Mutating a nanobody against a SnoaL-like protein from Nonomuraea

This site posed a problem of mixed chemistry. On the Nonomuraea SnoaL-like protein, a helix presented acidic and basic side chains beside a patch of leucine, alanine and glycine, with an acidic stretch of strand nearby. A binder had to cover the nonpolar surface while accommodating the charges around it. All structures and changes in binding described here came from computation, not experiment.

Target sequence: MTTRDLFDRQLAAIAGQDLEALLAQYHDDATVVRFDRVARGPAEIRELFTAYLSAKPQVDEIVSLQVTDDVIFYNAVMTIGGNRVTTYGTLVVRDGRVWRQTAAALPVT

Starting nanobody: EVQLVESGGGLVQAGGSLRLSCVASGITISGNSMAWYRQPPGNERDWVATILRGSTLYADSVKGRFTVSRDNAKNTLYLQMNSLEPEDTATYYCWDAPNKIWGQGTLVTVSS

Predicted complex (target, then binder):
């Protein structure tokens, strides 16, 4: 499984509303950081993504994507909770799983 | 009332091709995030391909061989499978994410 395959599988899990597939991609000691919250470890990350998927996120467009051996940096337009937003994120991969992640959602201007 | 019905599975020789169809009724699939999954005999369901509004995504194992597409007029999702290998043997399911609906599955058997 390549770092690119991990990104594609994460998009598929989000678009497919598949919480368990999404969580399976995270390292046991992963940290996810957003403007409004920090989620550390499996229980907090489950809570974060349970709430996220309840807003029925749809991936509208991948605007840009940069992938290295272990880092993903993306810009995507999404519809979350009926609102169109531009999103940015970084995923750092360790042992084939997301170890550190930042994510931001901003209004489309 | 709301259903996804897959068809087009069957027995095919390695190197062959099949096209799977997933016909939706009771919902309109235009613009929906939809996916194909497969479950090999005795194994867990595995992701194959996803169609988004403007993009398609593929598992590494099928990239370059499989193509997901949608015909909005026929309310149908397709999976074109080329260069089939014995490892592609599975029951294939379509999934409509907004409505959280699975189809019944269609069996694909690839013989060597």
């Amino acid at each position: 499984m390549t770092t690119r395959d991990l990104f594609d599988r994460q998009l598929a899990a989000i678009a497919g509303q598949d919480l368990e597939a999404l969580l399976a991609q995270y390292h046991d000691d992963a940290t996810v950081v957003r403007f409004d919250r920090v989620a550390r470890g499996p229980a907090e990350i489950r809570e974060l993504f349970t709430a996220y998927l309840s807003a029925k996120p749809q991936v509208d467009e991948i605007v840009s994507l940069q992938v290295t051996d272990d880092v993903i940096f993306y810009n995507a337009v999404m519809t979350i909770g009926g609102n169109r937003v531009t999103t940015y994120g970084t995923l750092v991969v360790r042992d084939g799983r997301v170890w550190r992640q930042t994510a931001a959602a901003l209004p489309v201007t | 009332e709301v259903q996804l019905v897959e068809s087009g599975g069957g027995l095919v020789q390695a190197g062959g091709s099949l096209r799977l169809s997933c016909v939706a009724s009771g919902i309109t699939i235009s613009g929906n995030s939809m996916a194909w999954y497969r479950q090999p005999p005795g194994n867990e369901r595995d992701w194959v391909a996803t169609i988004l509004r403007g993009s398609t995504l593929y598992a590494d194992s099928v990239k370059g061989r499989f193509t997901v597409s949608r015909d909005n007029a026929k309310n149908t999702l397709y999976l074109q499978m080329n260069s089939l290998e014995p490892e592609d043997t599975a029951t294939y399911y379509c999934w409509d994410a907004p409505n959280k609906i699975w189809g019944q599955g269609t069996l694909v058997t690839v013989s060597s």

Numbering runs sequentially along each chain, with no antibody scheme applied. In the starting model, the nanobody's framework met the helix: Asp46 and Lys63 formed salt bridges with target Arg9 and Asp8, respectively, and Trp47 lay across target Asp8, Arg9 and Ala12. CDR2 reached both helix and strand, while CDR1 and CDR3 met the helix's far end. Every mutation below was in the nanobody, and each trial was compared with the parent sequence, meaning the best design up to that point.

Trial 1. Ser30Asp/Ala97Gly was predicted to improve binding greatly. Position 30 in CDR1 had no lasting target contact as either residue. In CDR3, Ala97 had rested against target Gly16, whereas Gly97 only grazed Ala15, Gly16 and Gln17. Losing a methyl group may have relieved crowding or freed the loop's backbone, but neither mutation was tested alone. Both entered the parent sequence.

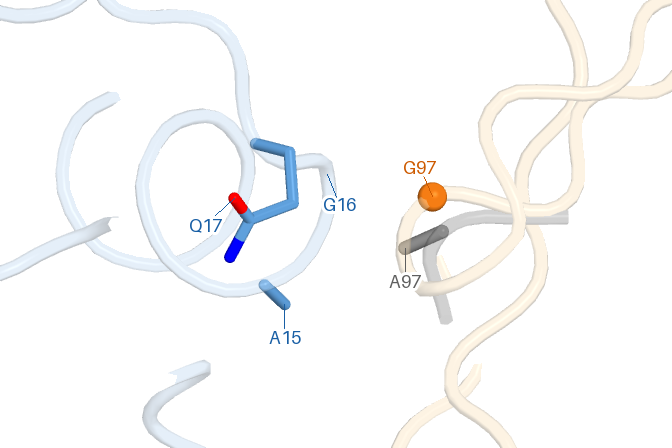
Ala97Gly near target Ala15, Gly16 and Gln17, with the old side chain gray, the new one orange and target residues blue. The close-ups each come from a single predicted structure, whose polar contacts are dashed; some don't hold up in repeat predictions, and the text doesn't count them.

Trial 2. Leu52Ile left the nanobody much less likely to bind, by the model. Leu52 in CDR2 had leaned on Val59 of the target strand, and the variant could not be placed reliably. Isoleucine is just as hydrophobic but branches closer to the backbone, so shape probably mattered here.

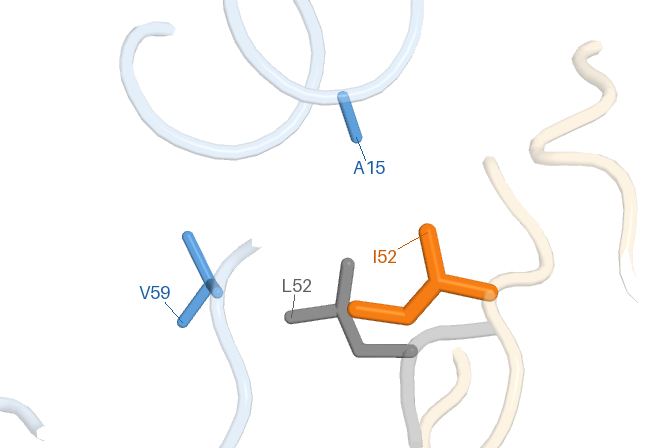
Leu52Ile beside target Ala15 and Val59.

Trial 3. Ser33Asp/Gly97Ala was far inferior by the score, and no dependable complex emerged. Ser33 in CDR1 had sat against target Ala15, a methyl group that offers a carboxylate nothing in return for lost water. The second mutation restored the starting alanine near target Gly16. Either could have contributed.

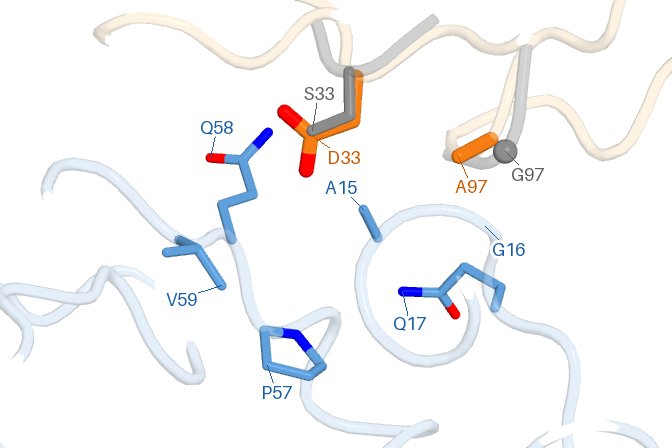
Ser33Asp/Gly97Ala with target Ala15, Gly16, Gln17 and Val59.

Trial 4. Leu57Gln was predicted to impair binding severely. Leu57 in CDR2 had covered Asp8 and Leu11 on the target helix, and with glutamine the binding arrangement became uncertain. A polar amide was presumably a poor substitute in a leucine-to-leucine contact.

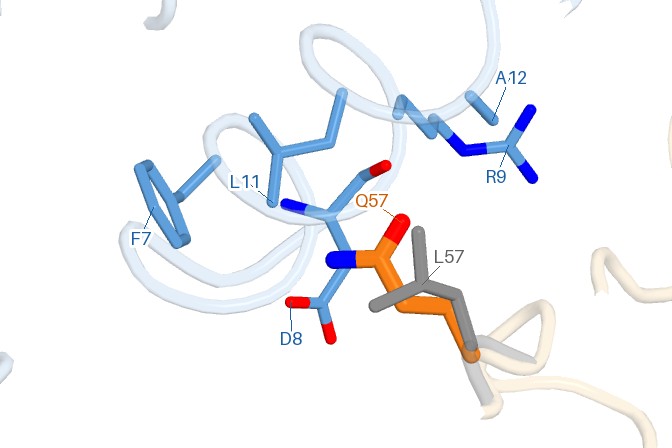
Leu57Gln with target Asp8, Leu11 and Ala12.

Trial 5. With Gly31Leu/Gly97Tyr, the model made binding far less likely and found no convincing placement. Gly31 in CDR1 had brushed target Gln58, and Gly97 had skimmed target Ala15 through Gln17. Large side chains may have crowded these spots or restricted backbone shapes open to glycine, though the two effects were not separated.

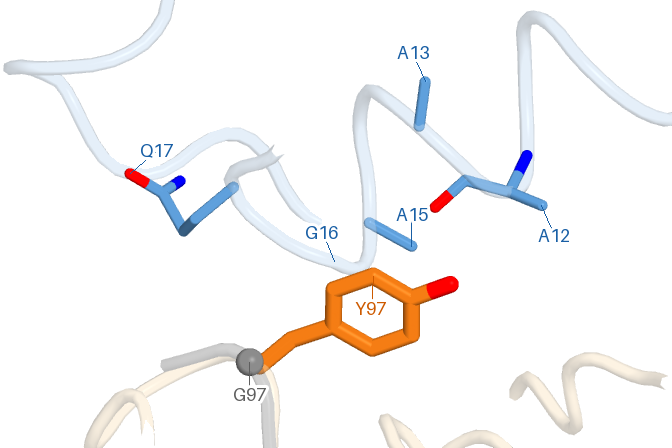
Gly97Tyr near target Ala15, Gly16 and Gln17.

Trial 6. Thr50Leu/Ala59Trp came out heavily inferior by the score. Both CDR2 residues had made marginal contacts with the target helix, Thr50 at Ala12 and Ala59 at Asp5 and Arg9. The bulkier pair yielded no trustworthy structure, suggesting that a light contact need not mean there is room to fill.

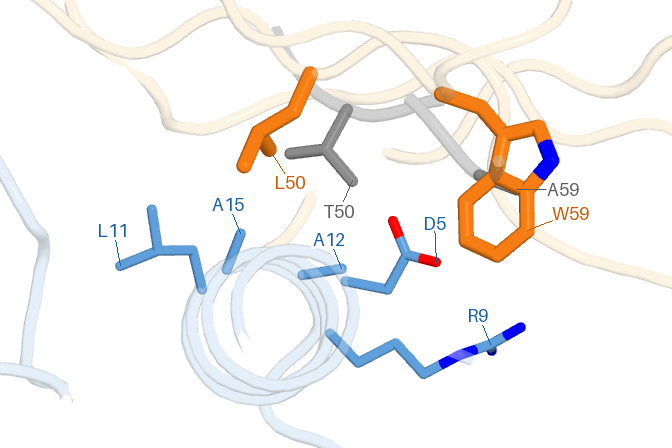
Thr50Leu/Ala59Trp with target Asp5, Arg9 and Ala12.

Trial 7. For Arg53Glu/Leu57Phe, the prediction was a steep loss of binding, with no settled position on the target. Arg53 in CDR2 had formed a salt bridge with target Asp60, which glutamate would be expected to repel. Phenylalanine kept position 57 hydrophobic but brought a rigid ring toward target Asp8 and Leu11. Charge, shape or both could have been responsible.

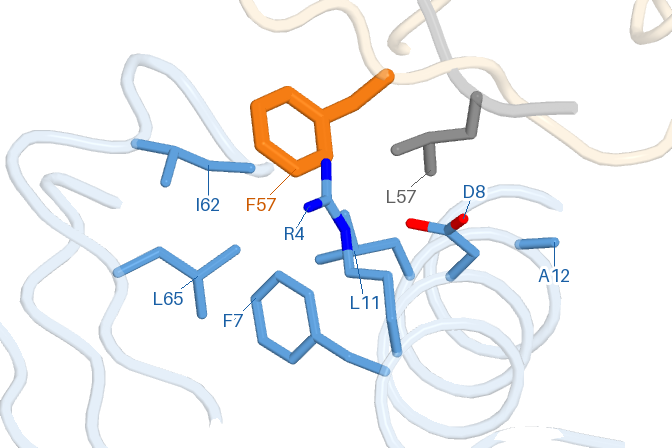
Leu57Phe with target Asp8, Leu11 and Ala12.

Trial 8. Ser33Phe alone made binding much less likely, by the model. The small serine had fitted against target Ala15, while the phenylalanine variant had no well-defined binding mode. Although a ring suits a nonpolar surface chemically, there was probably too little space for it.

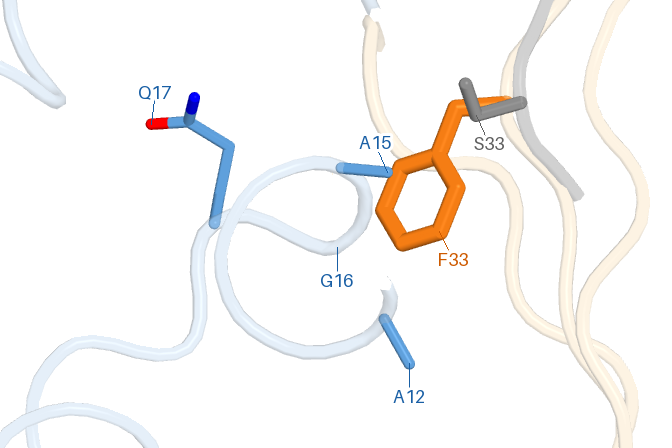
Ser33Phe near target Ala12, Ala15 and Gly16.

Trial 9. Thr50Asn/Arg53Gln was predicted to impair binding sharply, leaving the complex unresolved. Asparagine removed threonine's methyl group near target Ala12, and glutamine removed the charge that had paired with target Asp60. Neither was isolated, so this did not establish that the salt bridge was essential.

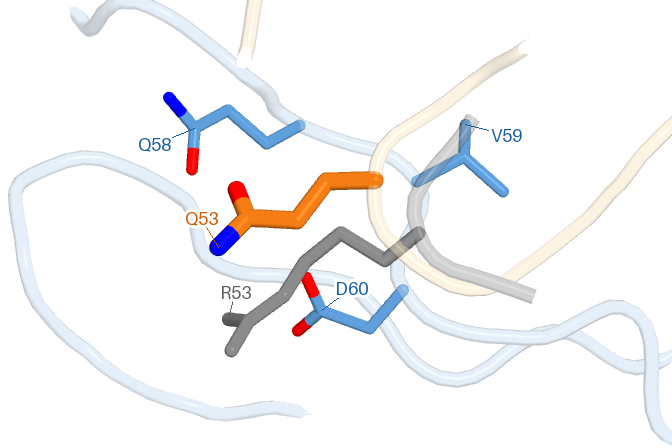
Arg53Gln beside target Gln58, Val59 and Asp60.

Trial 10. Ser33Val/Pro98Gly was markedly inferior by the score. The nanobody adopted a different orientation, with Val33 against target Leu11 and Ala12 instead of Ala15. In CDR3, Pro98 had lightly touched target Ala15, Gln17 and Lys56, while Gly98 just reached Ala12. Valine found nonpolar partners, but apparently at the expense of the original fit, and a more flexible CDR3 may have contributed.

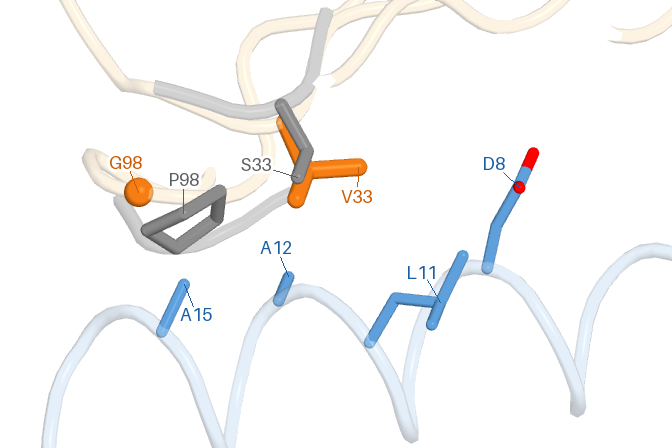
Ser33Val/Pro98Gly with target Asp8, Leu11, Ala12 and Ala15.

Trial 11. By the model, Gly97Asn/Pro98Ala was far less likely to bind. The original Gly-Pro pair had skirted the end of the target helix, and its replacement could not be positioned with confidence. Adding a side chain at 97 while removing the ring at 98 could have reshaped CDR3, but such faint contacts explained little.

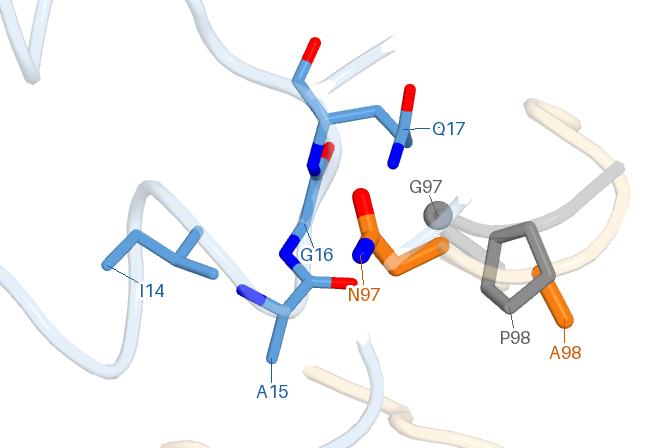
Gly97Asn/Pro98Ala near target Ala15, Gly16 and Gln17.

Trial 12. Leu52Arg/Arg53Asp brought a large predicted impairment of binding and no credible complex. Arginine replaced the nonpolar partner of target Val59, and aspartate put a negative charge where a salt bridge to target Asp60 had been. Both looked chemically mismatched, although their separate costs remained unknown.

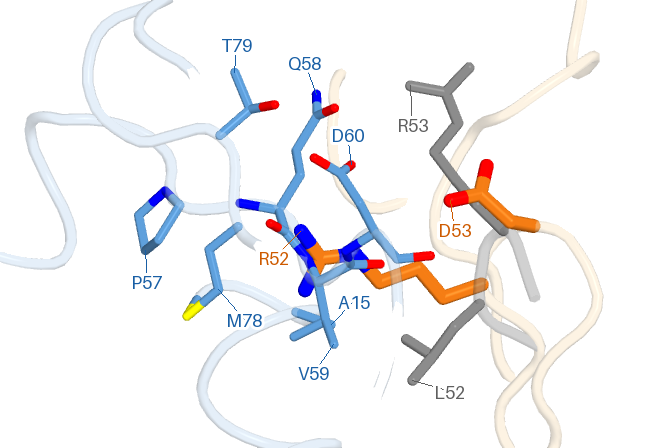
Leu52Arg/Arg53Asp with target Gln58, Val59 and Asp60.

Trial 13. Gly54Arg was predicted to improve binding. Gly54 in CDR2 had only grazed target Asp60, whereas Arg54 lay against Glu61. A long, positive side chain plausibly suited this acidic stretch, though no salt bridge to Glu61 appeared. The neighboring Arg53 now contacted target Asp60 without its earlier salt bridge. Arg54 joined Asp30 and Gly97 in the parent sequence.

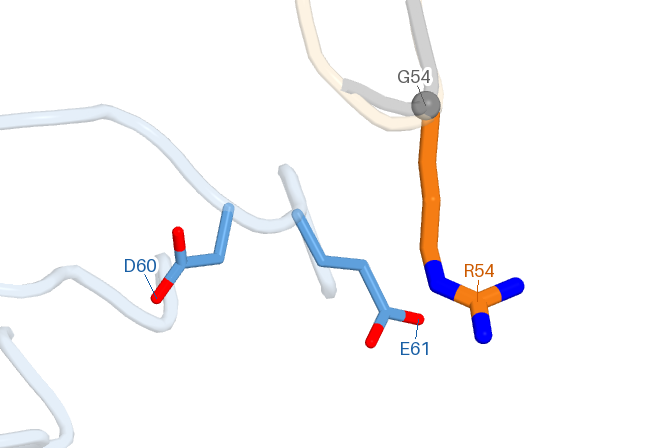
Gly54Arg beside target Asp60 and Glu61.

Trial 14. Arg53Leu/Pro98Tyr proved far inferior by the score. Leu53 kept the contact with target Asp60. Tyr98 replaced proline's light touches with packing against target Lys56 and Gln58 and a hydrogen bond to Gln17 involving the backbone. These apparently richer contacts did not explain the loss.

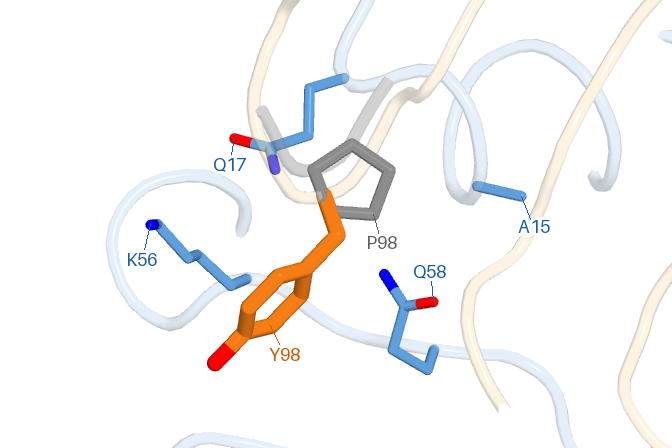
Pro98Tyr with target Ala15, Gln17, Lys56 and Gln58.

Trial 15. Thr50Ile was predicted to impair binding badly. The nanobody shifted, and position 50 brushed target Asp8 instead of Ala12. Its Leu52 gained contact with target Ile62, and Arg53 and Arg54 made backbone-to-backbone hydrogen bonds with target Asp60. However, Trp47 lost target Arg9 and Ala12, and Leu57 lost target Asp8. Replacing threonine seemed to trade the grip on the helix for strand contacts that could not compensate.

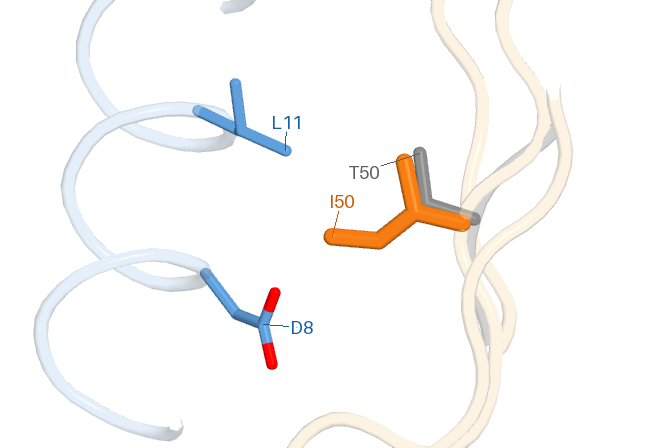
Thr50Ile near target Asp8 and Leu11.

Trial 16. Pro98Ser left predicted binding essentially unchanged. Proline's slight contacts with target Ala15, Gln17 and Lys56 gave way to an equally slight one with Gln58. The ring therefore seemed dispensable, making its removal a weaker explanation for trials 10 and 11. The parent sequence kept Pro98.

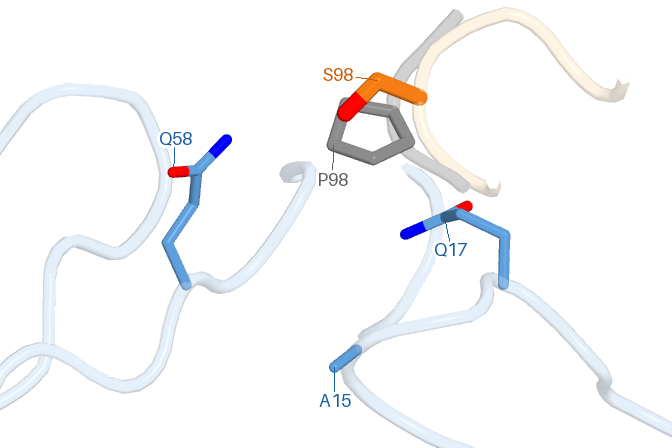
Pro98Ser with target Ala15, Gln17 and Gln58.

Trial 17. Arg53Ile was about level with the parent sequence by the score. Ile53 maintained contact with target Asp60 and added Gln58. With Arg54 present, position 53 evidently did not need a positive charge. This cast suspicion on Tyr98 in trial 14, though leucine and isoleucine need not behave alike. Arg53 was retained.

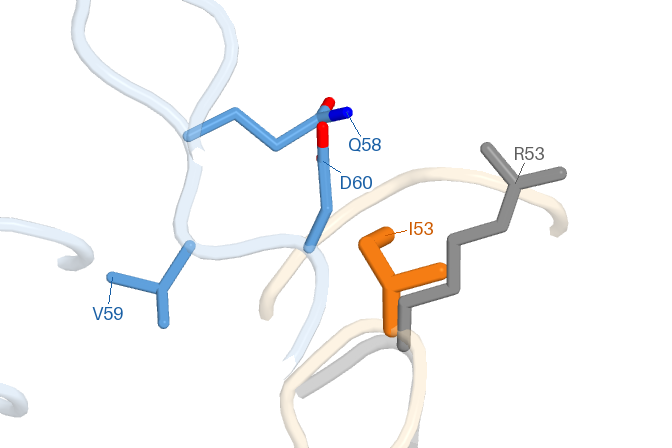
Arg53Ile beside target Gln58, Val59 and Asp60.

Trial 18. Ser33Val/Leu52Met was much less likely to bind, by the model, and had no reliable placement. Ser33, by then only just touching target Ala15, became a branched residue, while the leucine against target Val59 became a flexible, unbranched one. Either change could have disturbed the fit, even though both new side chains were nonpolar.

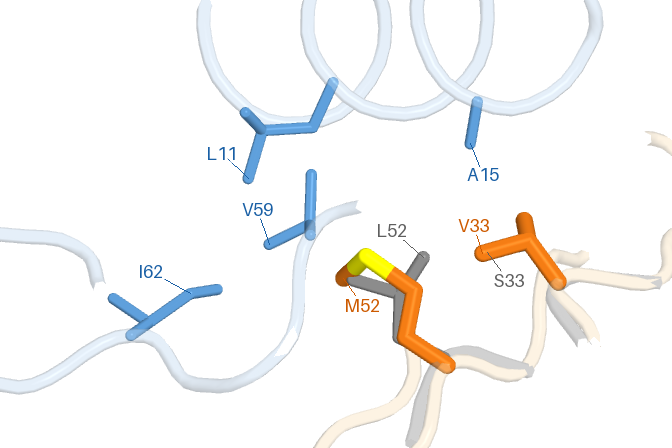
Ser33Val/Leu52Met with target Leu11, Ala15 and Val59.

The best design overall came from trial 13 and carried Ser30Asp/Gly54Arg/Ala97Gly. It was far superior to the starting nanobody by the score, although its interface was modelled with only moderate confidence.

Final nanobody: EVQLVESGGGLVQAGGSLRLSCVASGITIDGNSMAWYRQPPGNERDWVATILRRSTLYADSVKGRFTVSRDNAKNTLYLQMNSLEPEDTATYYCWDGPNKIWGQGTLVTVSS

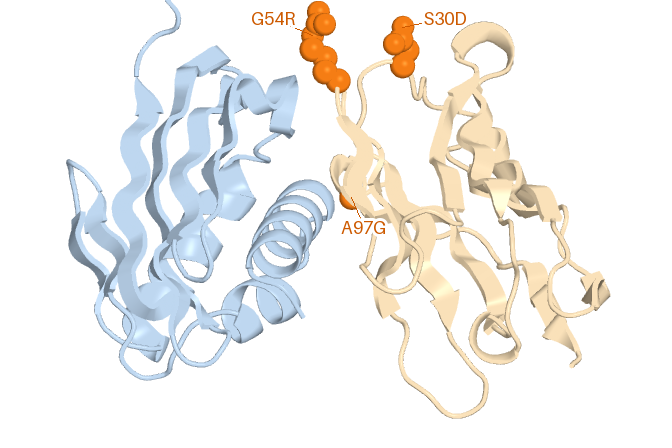
The final complex, with the target pale blue, the nanobody pale orange and side chains that differ from the start shown as orange spheres.

The predictions favored a binder that held the helix while reaching the strand. On the helix, nanobody Trp47 and Leu57 covered target Asp8, Arg9, Leu11 and Ala12, flanked by salt bridges from Asp46 to target Arg9 and Lys63 to target Asp8. Nanobody Trp95 hydrogen-bonded to the backbone of target Gly16, and nanobody Asp60 made a backbone hydrogen bond with target Asp5 despite their like charges. Of these nanobody residues, only Leu57 was varied, so the others' importance rested on the structure alone.

The preferred side chains were leucine at 52 against target Val59, leucine at 57 against target Leu11, and arginine at 54 against target Glu61. Near the alanine patch, the models favored keeping small residues: Ser33, Thr50 and, on evidence from paired mutations only, Gly97. Position 53 tolerated isoleucine alongside Arg54, and position 98 tolerated serine. The changes to avoid, by these predictions, were extra bulk at 33 or 50, polarity at 57, even a conservative swap to isoleucine at 52, and, more tentatively, acidic residues facing target Asp60.